Tuning a nanobody against a DUF2255 family protein

The nanobody covers a mostly helical surface on a DUF2255 family protein from a Chloroflexota bacterium. Leucine and alanine side chains offer it nonpolar patches, set among aspartates and lysines. The structures here are computed rather than measured, so read every effect on binding as a prediction.

Target sequence: MKAFPPADLARLRREGEVRIEPAAQDRERPAKPIIWVVTDDSGVFVRSYLGARGKWYQRLRKDPRATLHVGRQRIPVRARAVSGGALNKRVDDAYLHKYGKRSPDSTAAMLKPNVRRTTLRLVPA

Starting nanobody, numbered sequentially like the target: EVQLQESGGGLVQAGGSLRLSCAASGSISNAILVGWYRQAPGKQREVVAVISSSGSIYYVDSVKGRFTISRDNAKNTVYLQMNSLKPEDTAVYYCNVKKYTGKLISEWGKGTLVTVSS

Predicted complex (target, then binder):
């Protein structure tokens, strides 16, 4: 698998909010919902705060191609569903480390079982 | 609904230690986050240490290496061991439990005062 350029990783690590634009969207205006993104040594991860009902998440489960919008920068990505207790604990740690001080309630919401089950790894397209 | 009661606060000299306890009136084993926050005079309440349901632990940088959070699910109790205390640690310390019951609910204790003198 391709690695993200170090500059992209650094920016994703710093940015509090990004927008995700799934490639496959219906005939209407494309949605670019705000999401949180976390990183660790093993990769880049996202979760749907609405759990499996999140529309952007549902679209990526059918077609994994998307674009991350970080300000004006566009980063093409592909999503992979991931699972496993050890991975989910590392992703929980990443959310706590990045957002836990400023946004404790929202961070706790990202750790709920139904949200944890939506964990996706993002890789460069 | 869970009621939380803190204990173990008091006056201690710099360099000393205190152990805070938080007794919950019900089970905390399934709480999403449990832990400790503090509020110094004139400041906003800030996180000190929390434990997630997966066992992930976060400490604010100013206490890392000096404070240790732990929990005893059988006793529904959360602890904060505070070592190498500094005057800057002076604050009211609050226990907090965040649970999911269809929505995220945040429960707070009444607080226990910790005063660290020079």
């Amino acid at each position: 698998m391709k690695a993200f350029p170090p500059a992209d990783l650094a920016r994703l690590r710093r940015e509090g909010e990004v927008r995700i634009e799934p490639a496959a969207q219906d005939r209407e205006r494309p949605a670019k919902p705000i999401i949180w993104v976390v990183t660790d040594d093993s990769g880049v991860f996202v979760r749907s705060y609405l759990g499996a009902r999140g529309k952007w998440y549902q679209r990526l489960r059918k077609d994994p191609r998307a674009t991350l919008h970080v300000g004006r920068q566009r980063i093409p990505v592909r999503a992979r569903a991931v699972s496993g207790g050890a991975l989910n604990k590392r992703v929980d740690d990443a959310y706590l480390h990045k957002y836990g001080k400023r946004s404790p309630d929202s961070t706790a919401a990202m750790l709920k079982p139904n949200v944890r089950r939506t964990t996706l790894r993002l890789v460069p397209a | 609904e869970v009621q939380l009661q803190e204990s173990g606060g008091g006056l201690v000299q710099a360099g000393g230690s205190l152990r805070l306890s938080c007794a919950a009136s019900g089970s905390i084993s399934n709480a999403i986050l449990v832990g400790w926050y503090r509020q110094a005079p004139g400041k906003q309440r800030e996180v000190v240490a929390v434990i997630s349901s997966s066992g992930s632990i976060y400490y604010v940088d100013s206490v890392k290496g000096r404070f240790t959070i732990s929990r005893d699910n059988a006793k529904n109790t959360v602890y904060l061991q505070m070592n190498s205390l500094k005057p800057e640690d002076t604050a009211v310390y609050y226990c907090n439990v965040k649970k999911y019951t269809g929505k995220l609910i945040s429960e707070w204790g009444k607080g226990t005062l910790v005063t660290v003198s020079s």

In the binder's first recognition loop, CDR1, I32 and L33 together cover target L96, A108, L111 and K112. In CDR2, S54 and S56 hydrogen bond to target D92 and D93 respectively, while in CDR3, K98 forms a salt bridge with target D105. Each variant is made from the template, the best design so far.

What happens with S56Y/Y100R, in CDR2 and CDR3? Predicted binding is greatly reduced. The mutations replace a small hydrogen bond partner of target D93 with a bulky ring, and the ring against target K112 with a like charge. Crowding or repulsion is plausible, but no reliable pose emerges to show either.

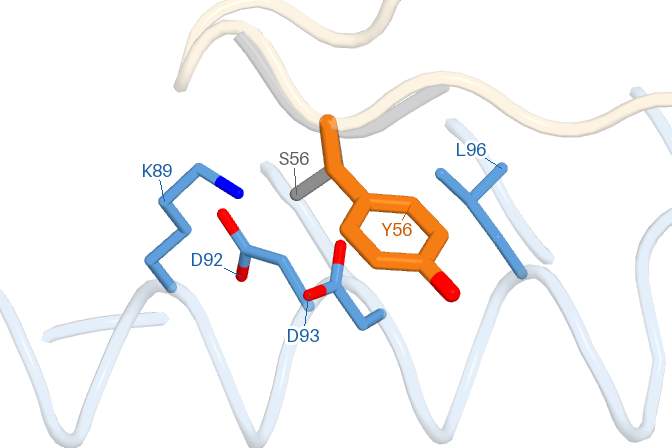
S56Y is overlaid on the template's pose near target K89, D92, D93 and L96, with the old side chain gray, the new one orange and target residues blue. In every panel, a dashed line is a polar contact in that particular model; the text goes by what most predictions agree on, which may be fewer bonds.

Does L104V, a shorter side chain in CDR3, help? The calculation disfavors it. Leucine rests against target D105 and A108, whereas valine meets A109 instead. Binder V60 gains contact with target K101, apparently too little compensation.

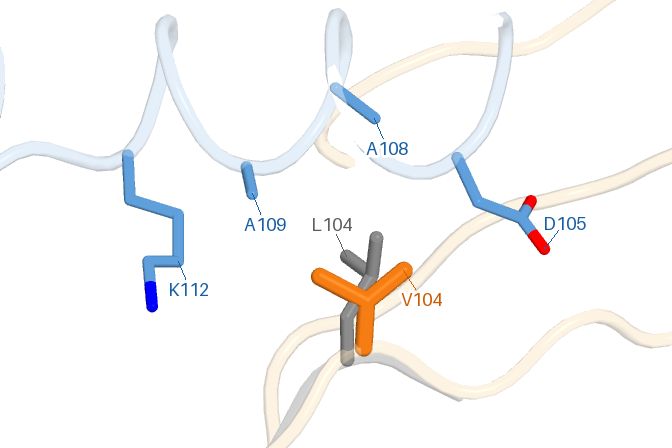
L104V is shown with target D105, A108, A109 and K112.

How does S52N/L104I, in CDR2 and CDR3, fare? It is far less likely to bind, by the model. Binder S52 only grazes target L96 and L111, and isoleucine changes the branching beside target D105 and A108. The variant cannot be placed confidently, and the pair alone does not reveal which mutation is responsible.

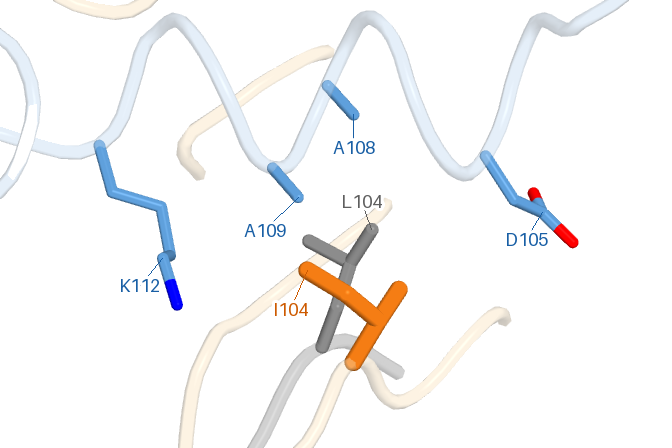
L104I is shown with target D105, A108, A109 and K112.

What about S56P/Y58E, both in CDR2? This pair is predicted to diminish binding sharply. Proline removes the hydroxyl that bonds to target D93, and glutamate puts a charge where a ring lies against target L96 and H97. The new contacts are unknown, since the pose is uncertain.

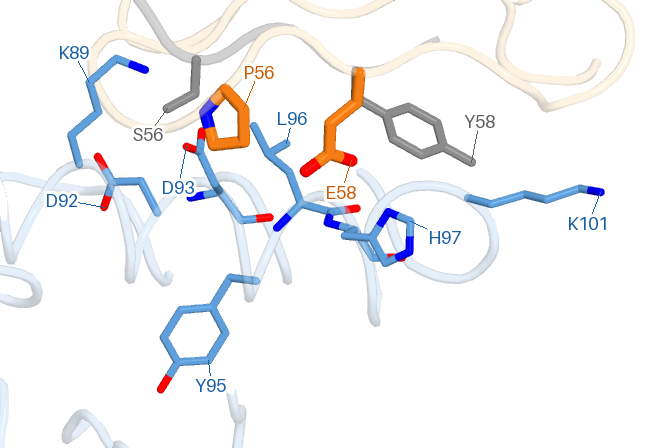
S56P/Y58E is overlaid on the template's pose near target K89, D93, L96, H97 and K101.

And if the proline comes with a CDR3 mutation, as S56P/K99R? Predicted binding is improved, and this variant becomes the template. P56 trades the hydrogen bond for packing against target K89 as well as D93, and binder Y58 now also reaches target K101. Neither residue at position 99 holds a steady contact, so proline, which can stiffen a loop, is the likelier contributor, though it is not isolated. The result also casts suspicion on Y58E in the previous variant.

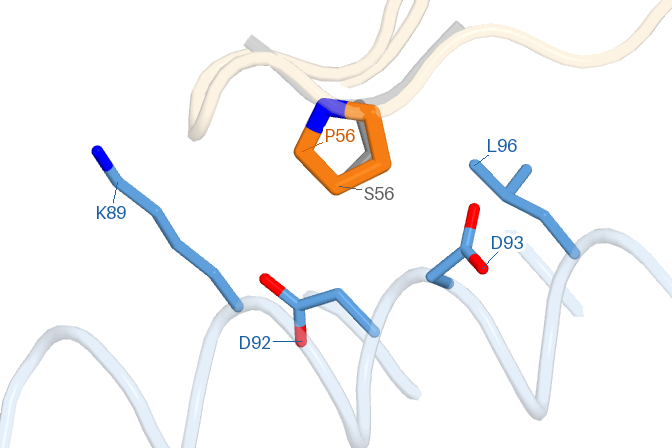
S56P is shown with target K89, D92, D93 and L96.

What does S52N do alone? The calculation strongly disfavors it and finds no dependable pose. Serine makes only light contact with target L96 and L111, but there may be no room for a larger polar group beside them. This mutation could by itself account for the S52N/L104I result.

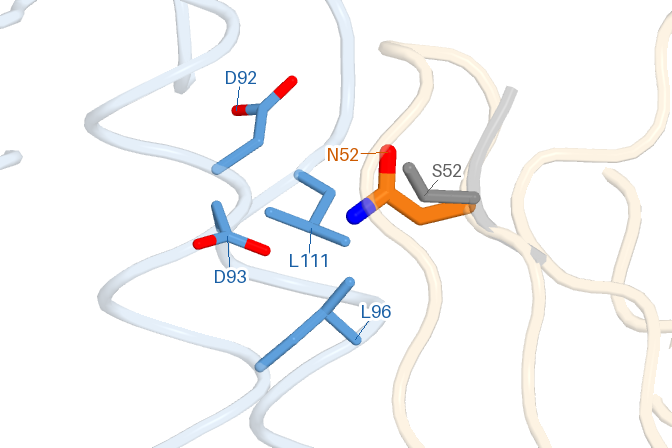
S52N is overlaid on the template's pose near target D92, D93, L96 and L111.

Is P56I/Y100A, with aliphatic residues in CDR2 and CDR3, a useful exchange? By the model, it is much less likely to bind. It removes both the proline against target K89 and D93 and the tyrosine against K112. Without a trustworthy pose, their separate effects remain unclear.

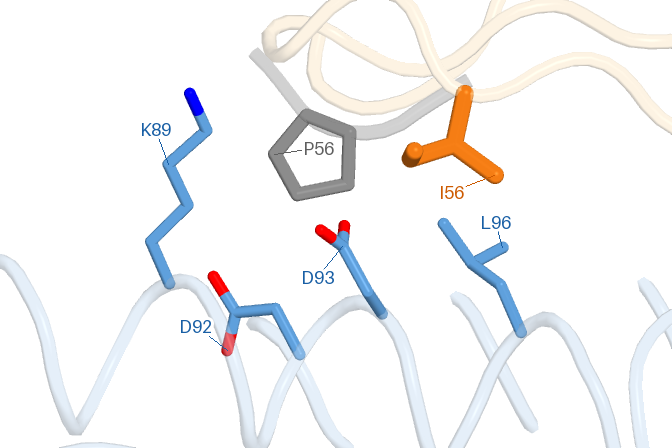
P56I is shown with target K89, D92, D93 and L96.

What follows from S52T/P56S in CDR2? Predicted binding is reduced by a wide margin. T52 settles against target L96 and S56 recovers its hydrogen bond to D93, but the packing on K89 disappears. Binder Y58 also loses target K101, and binder L104 loses target D105, suggesting that the change spreads across the interface.

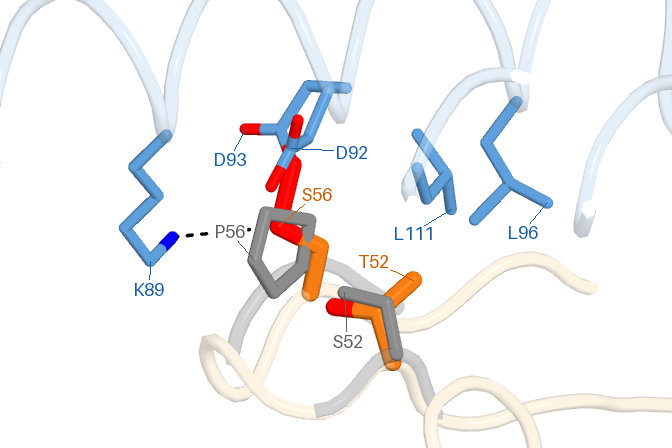
S52T/P56S is shown with target K89, D92, D93, L96 and L111.

Would a second CDR2 proline, S54P, suit the loop? It is predicted to diminish binding severely, and the complex has no convincing arrangement. Proline cannot supply serine's hydrogen bond to target D92, and it may also distort the turn.

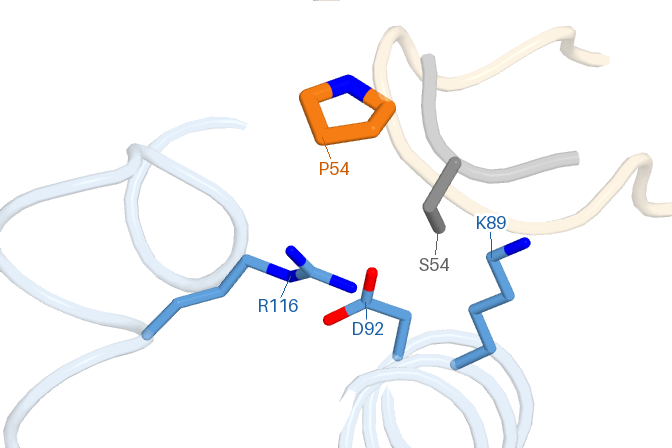
S54P is shown with target K89, D92 and R116.

How does trimming CDR2 with I57A turn out? It is heavily disfavored by the calculation. Isoleucine merely brushes target D93 and H97, and alanine still brushes D93. Elsewhere, binder S54 gains target K89 while binder L104 loses target D105. These small shifts explain little, so isoleucine may be supporting the loop itself.

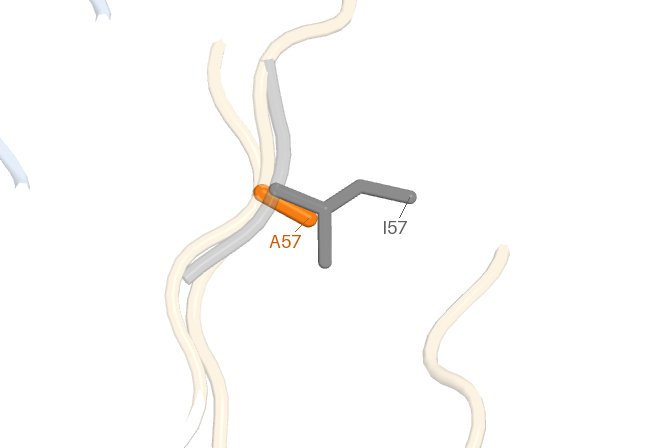
I57A is shown with no target residue near enough to draw.

What if CDR1 and CDR3 are trimmed together, in I32V/Y100G? The pair is predicted to boost binding and joins the template. V32 keeps isoleucine's contacts with target A108 and L111. G100 nearly lets go of target K112, but the backbone of binder G102 now hydrogen bonds to that lysine, and binder L104 packs against it while leaving target D105. Glycine may let CDR3 settle differently, although neither mutation is tested alone.

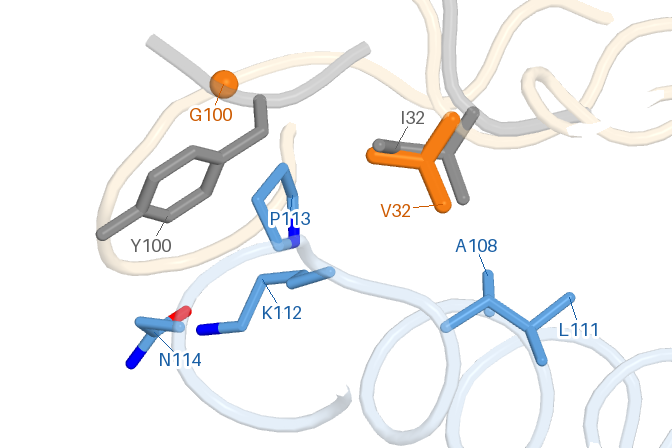
I32V/Y100G is shown with target A108, L111, K112, P113 and N114.

Does CDR2 benefit from P56D/Y58W? Predicted binding is reduced steeply, with no reliable pose to inspect. Aspartate would put negative charge where proline meets target K89 and the acidic D93. Tryptophan may be too large for tyrosine's place against target L96, H97 and K101.

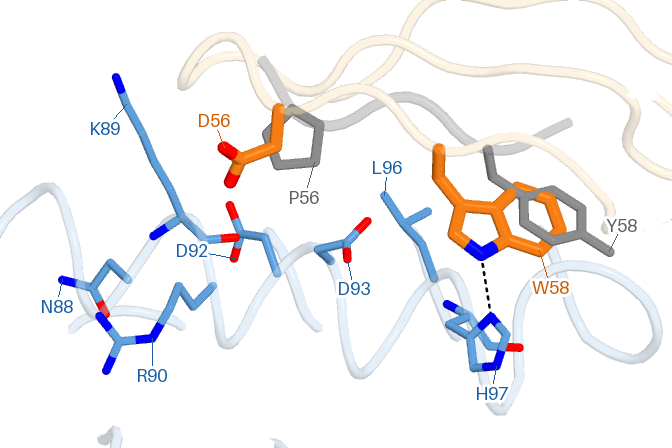
P56D/Y58W is shown with target residues including K89, D92, D93, L96 and H97.

Where does P56S/K98Q, in CDR2 and CDR3, lead? This variant is far less likely to bind, by the model. S56 hydrogen bonds to target D93 and the backbone of K89, and Q98 hydrogen bonds to target D105. However, the proline ring is gone, as are lysine's salt bridge and its packing along target P104, D105 and A108. The new bonds seem a poor substitute.

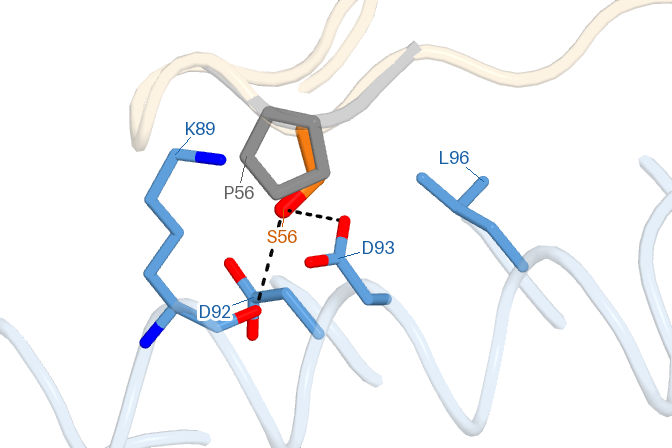
P56S is shown with target K89, D92, D93 and L96.

What comes of adding acids to CDR2 and CDR3 with S53D/G100E? Predicted binding is reduced. Two glancing contacts become salt bridges, D53 with target R116 and E100 with target K112. Yet binder G102 and L104 both lose their hold on K112, which may cost more than the charge pairs return.

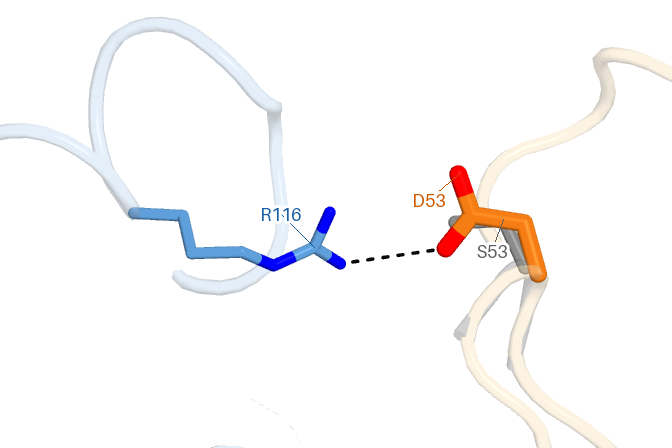
S53D is shown with target R116.

How about G55L/S106G, which takes a glycine from CDR2 and adds one to CDR3? The calculation disfavors it strongly and cannot settle on a pose. Binder G55 has no lasting target contact and S106 only skims target D105, so contacts do not explain the result. Altered loop shape is one possibility.

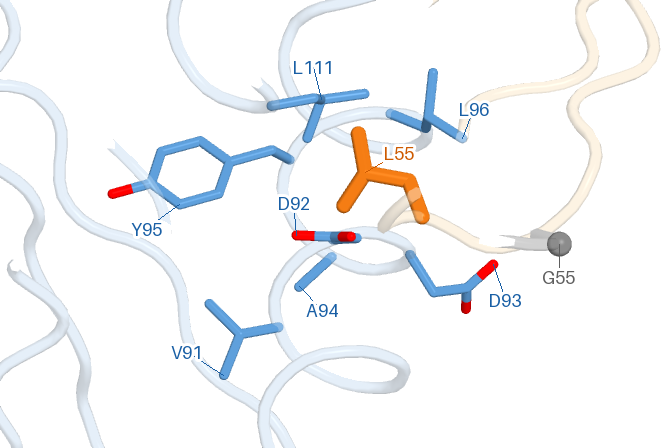
G55L is overlaid on the template's pose near target D92, D93, L96 and L111.

What does Y58L do in CDR2? It is favored by the calculation and is carried into the template. Leucine keeps tyrosine's contacts with target L96, H97 and K101 and adds target G100, while the backbone of binder I57 gains a hydrogen bond to target H97. A smaller nonpolar side chain probably lets this stretch sit closer to the helix.

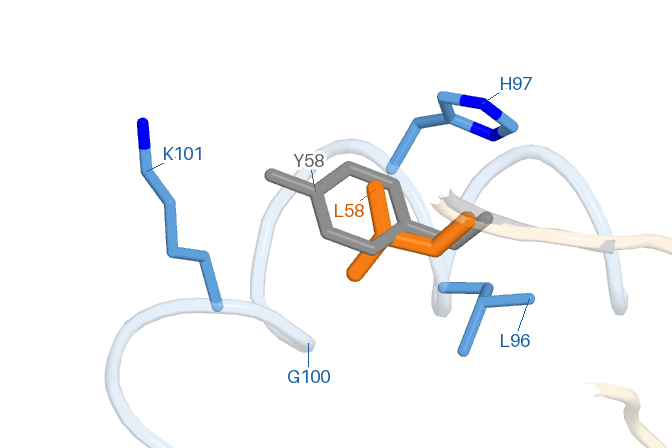
Y58L is shown with target L96, H97, G100 and K101.

Does S53E/I57V, within CDR2, shift the balance? Predicted binding is essentially unchanged, so the template stays. The hydrogen bond that S53 makes to target R116 in this template becomes a salt bridge. Meanwhile, V57 loses the backbone bond to target H97 and only lightly touches L96 and H97. The two effects may cancel.

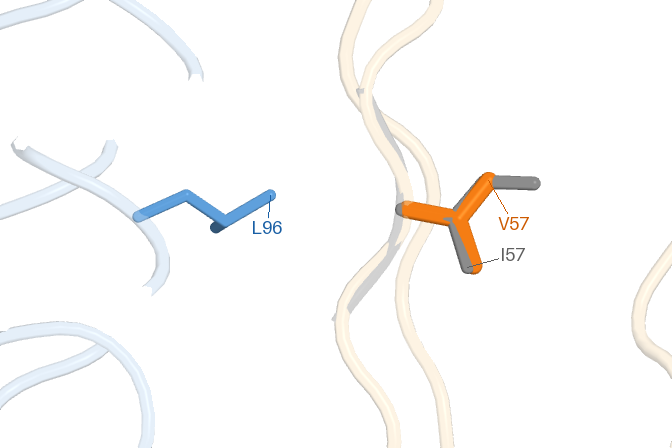
I57V is shown with target L96.

The best design overall carries I32V/S56P/Y58L/K99R/Y100G. Its interface is confidently modeled, and its predicted binding is greatly improved over the start.

Final sequence: EVQLQESGGGLVQAGGSLRLSCAASGSISNAVLVGWYRQAPGKQREVVAVISSSGPILYVDSVKGRFTISRDNAKNTVYLQMNSLKPEDTAVYYCNVKRGTGKLISEWGKGTLVTVSS

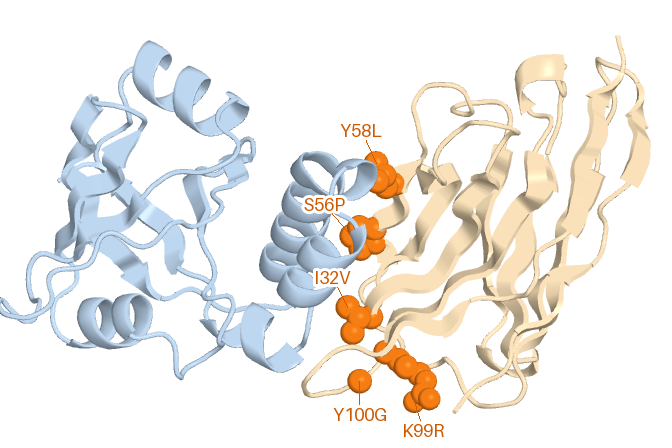
The final complex is shown with the target pale blue, the binder pale orange and the side chains that differ from the start as orange spheres.

For this target, the predictions favor compact nonpolar side chains along the helices. Binder P56 lies against target K89 and D93, binder L58 against L96, H97, G100 and K101, and binder V32, L33 and L104 around A108. Framework residues Y37 and V47 add packing at target P104. The preferred polar anchors are binder K98 for target D105, serines at binder positions 53 and 54 for target R116 and D92, and the binder G102 backbone for target K112, a bond seen with glycine at binder position 100.

The predictions also favor keeping binder S52 small and I57 bulky. They argue against proline at 54, valine at 104 and, less certainly because they appear only in pairs, glutamate or tryptophan at 58. Extra hydrogen bonds or salt bridges bring no predicted gain in the variants that give up existing contacts alongside them.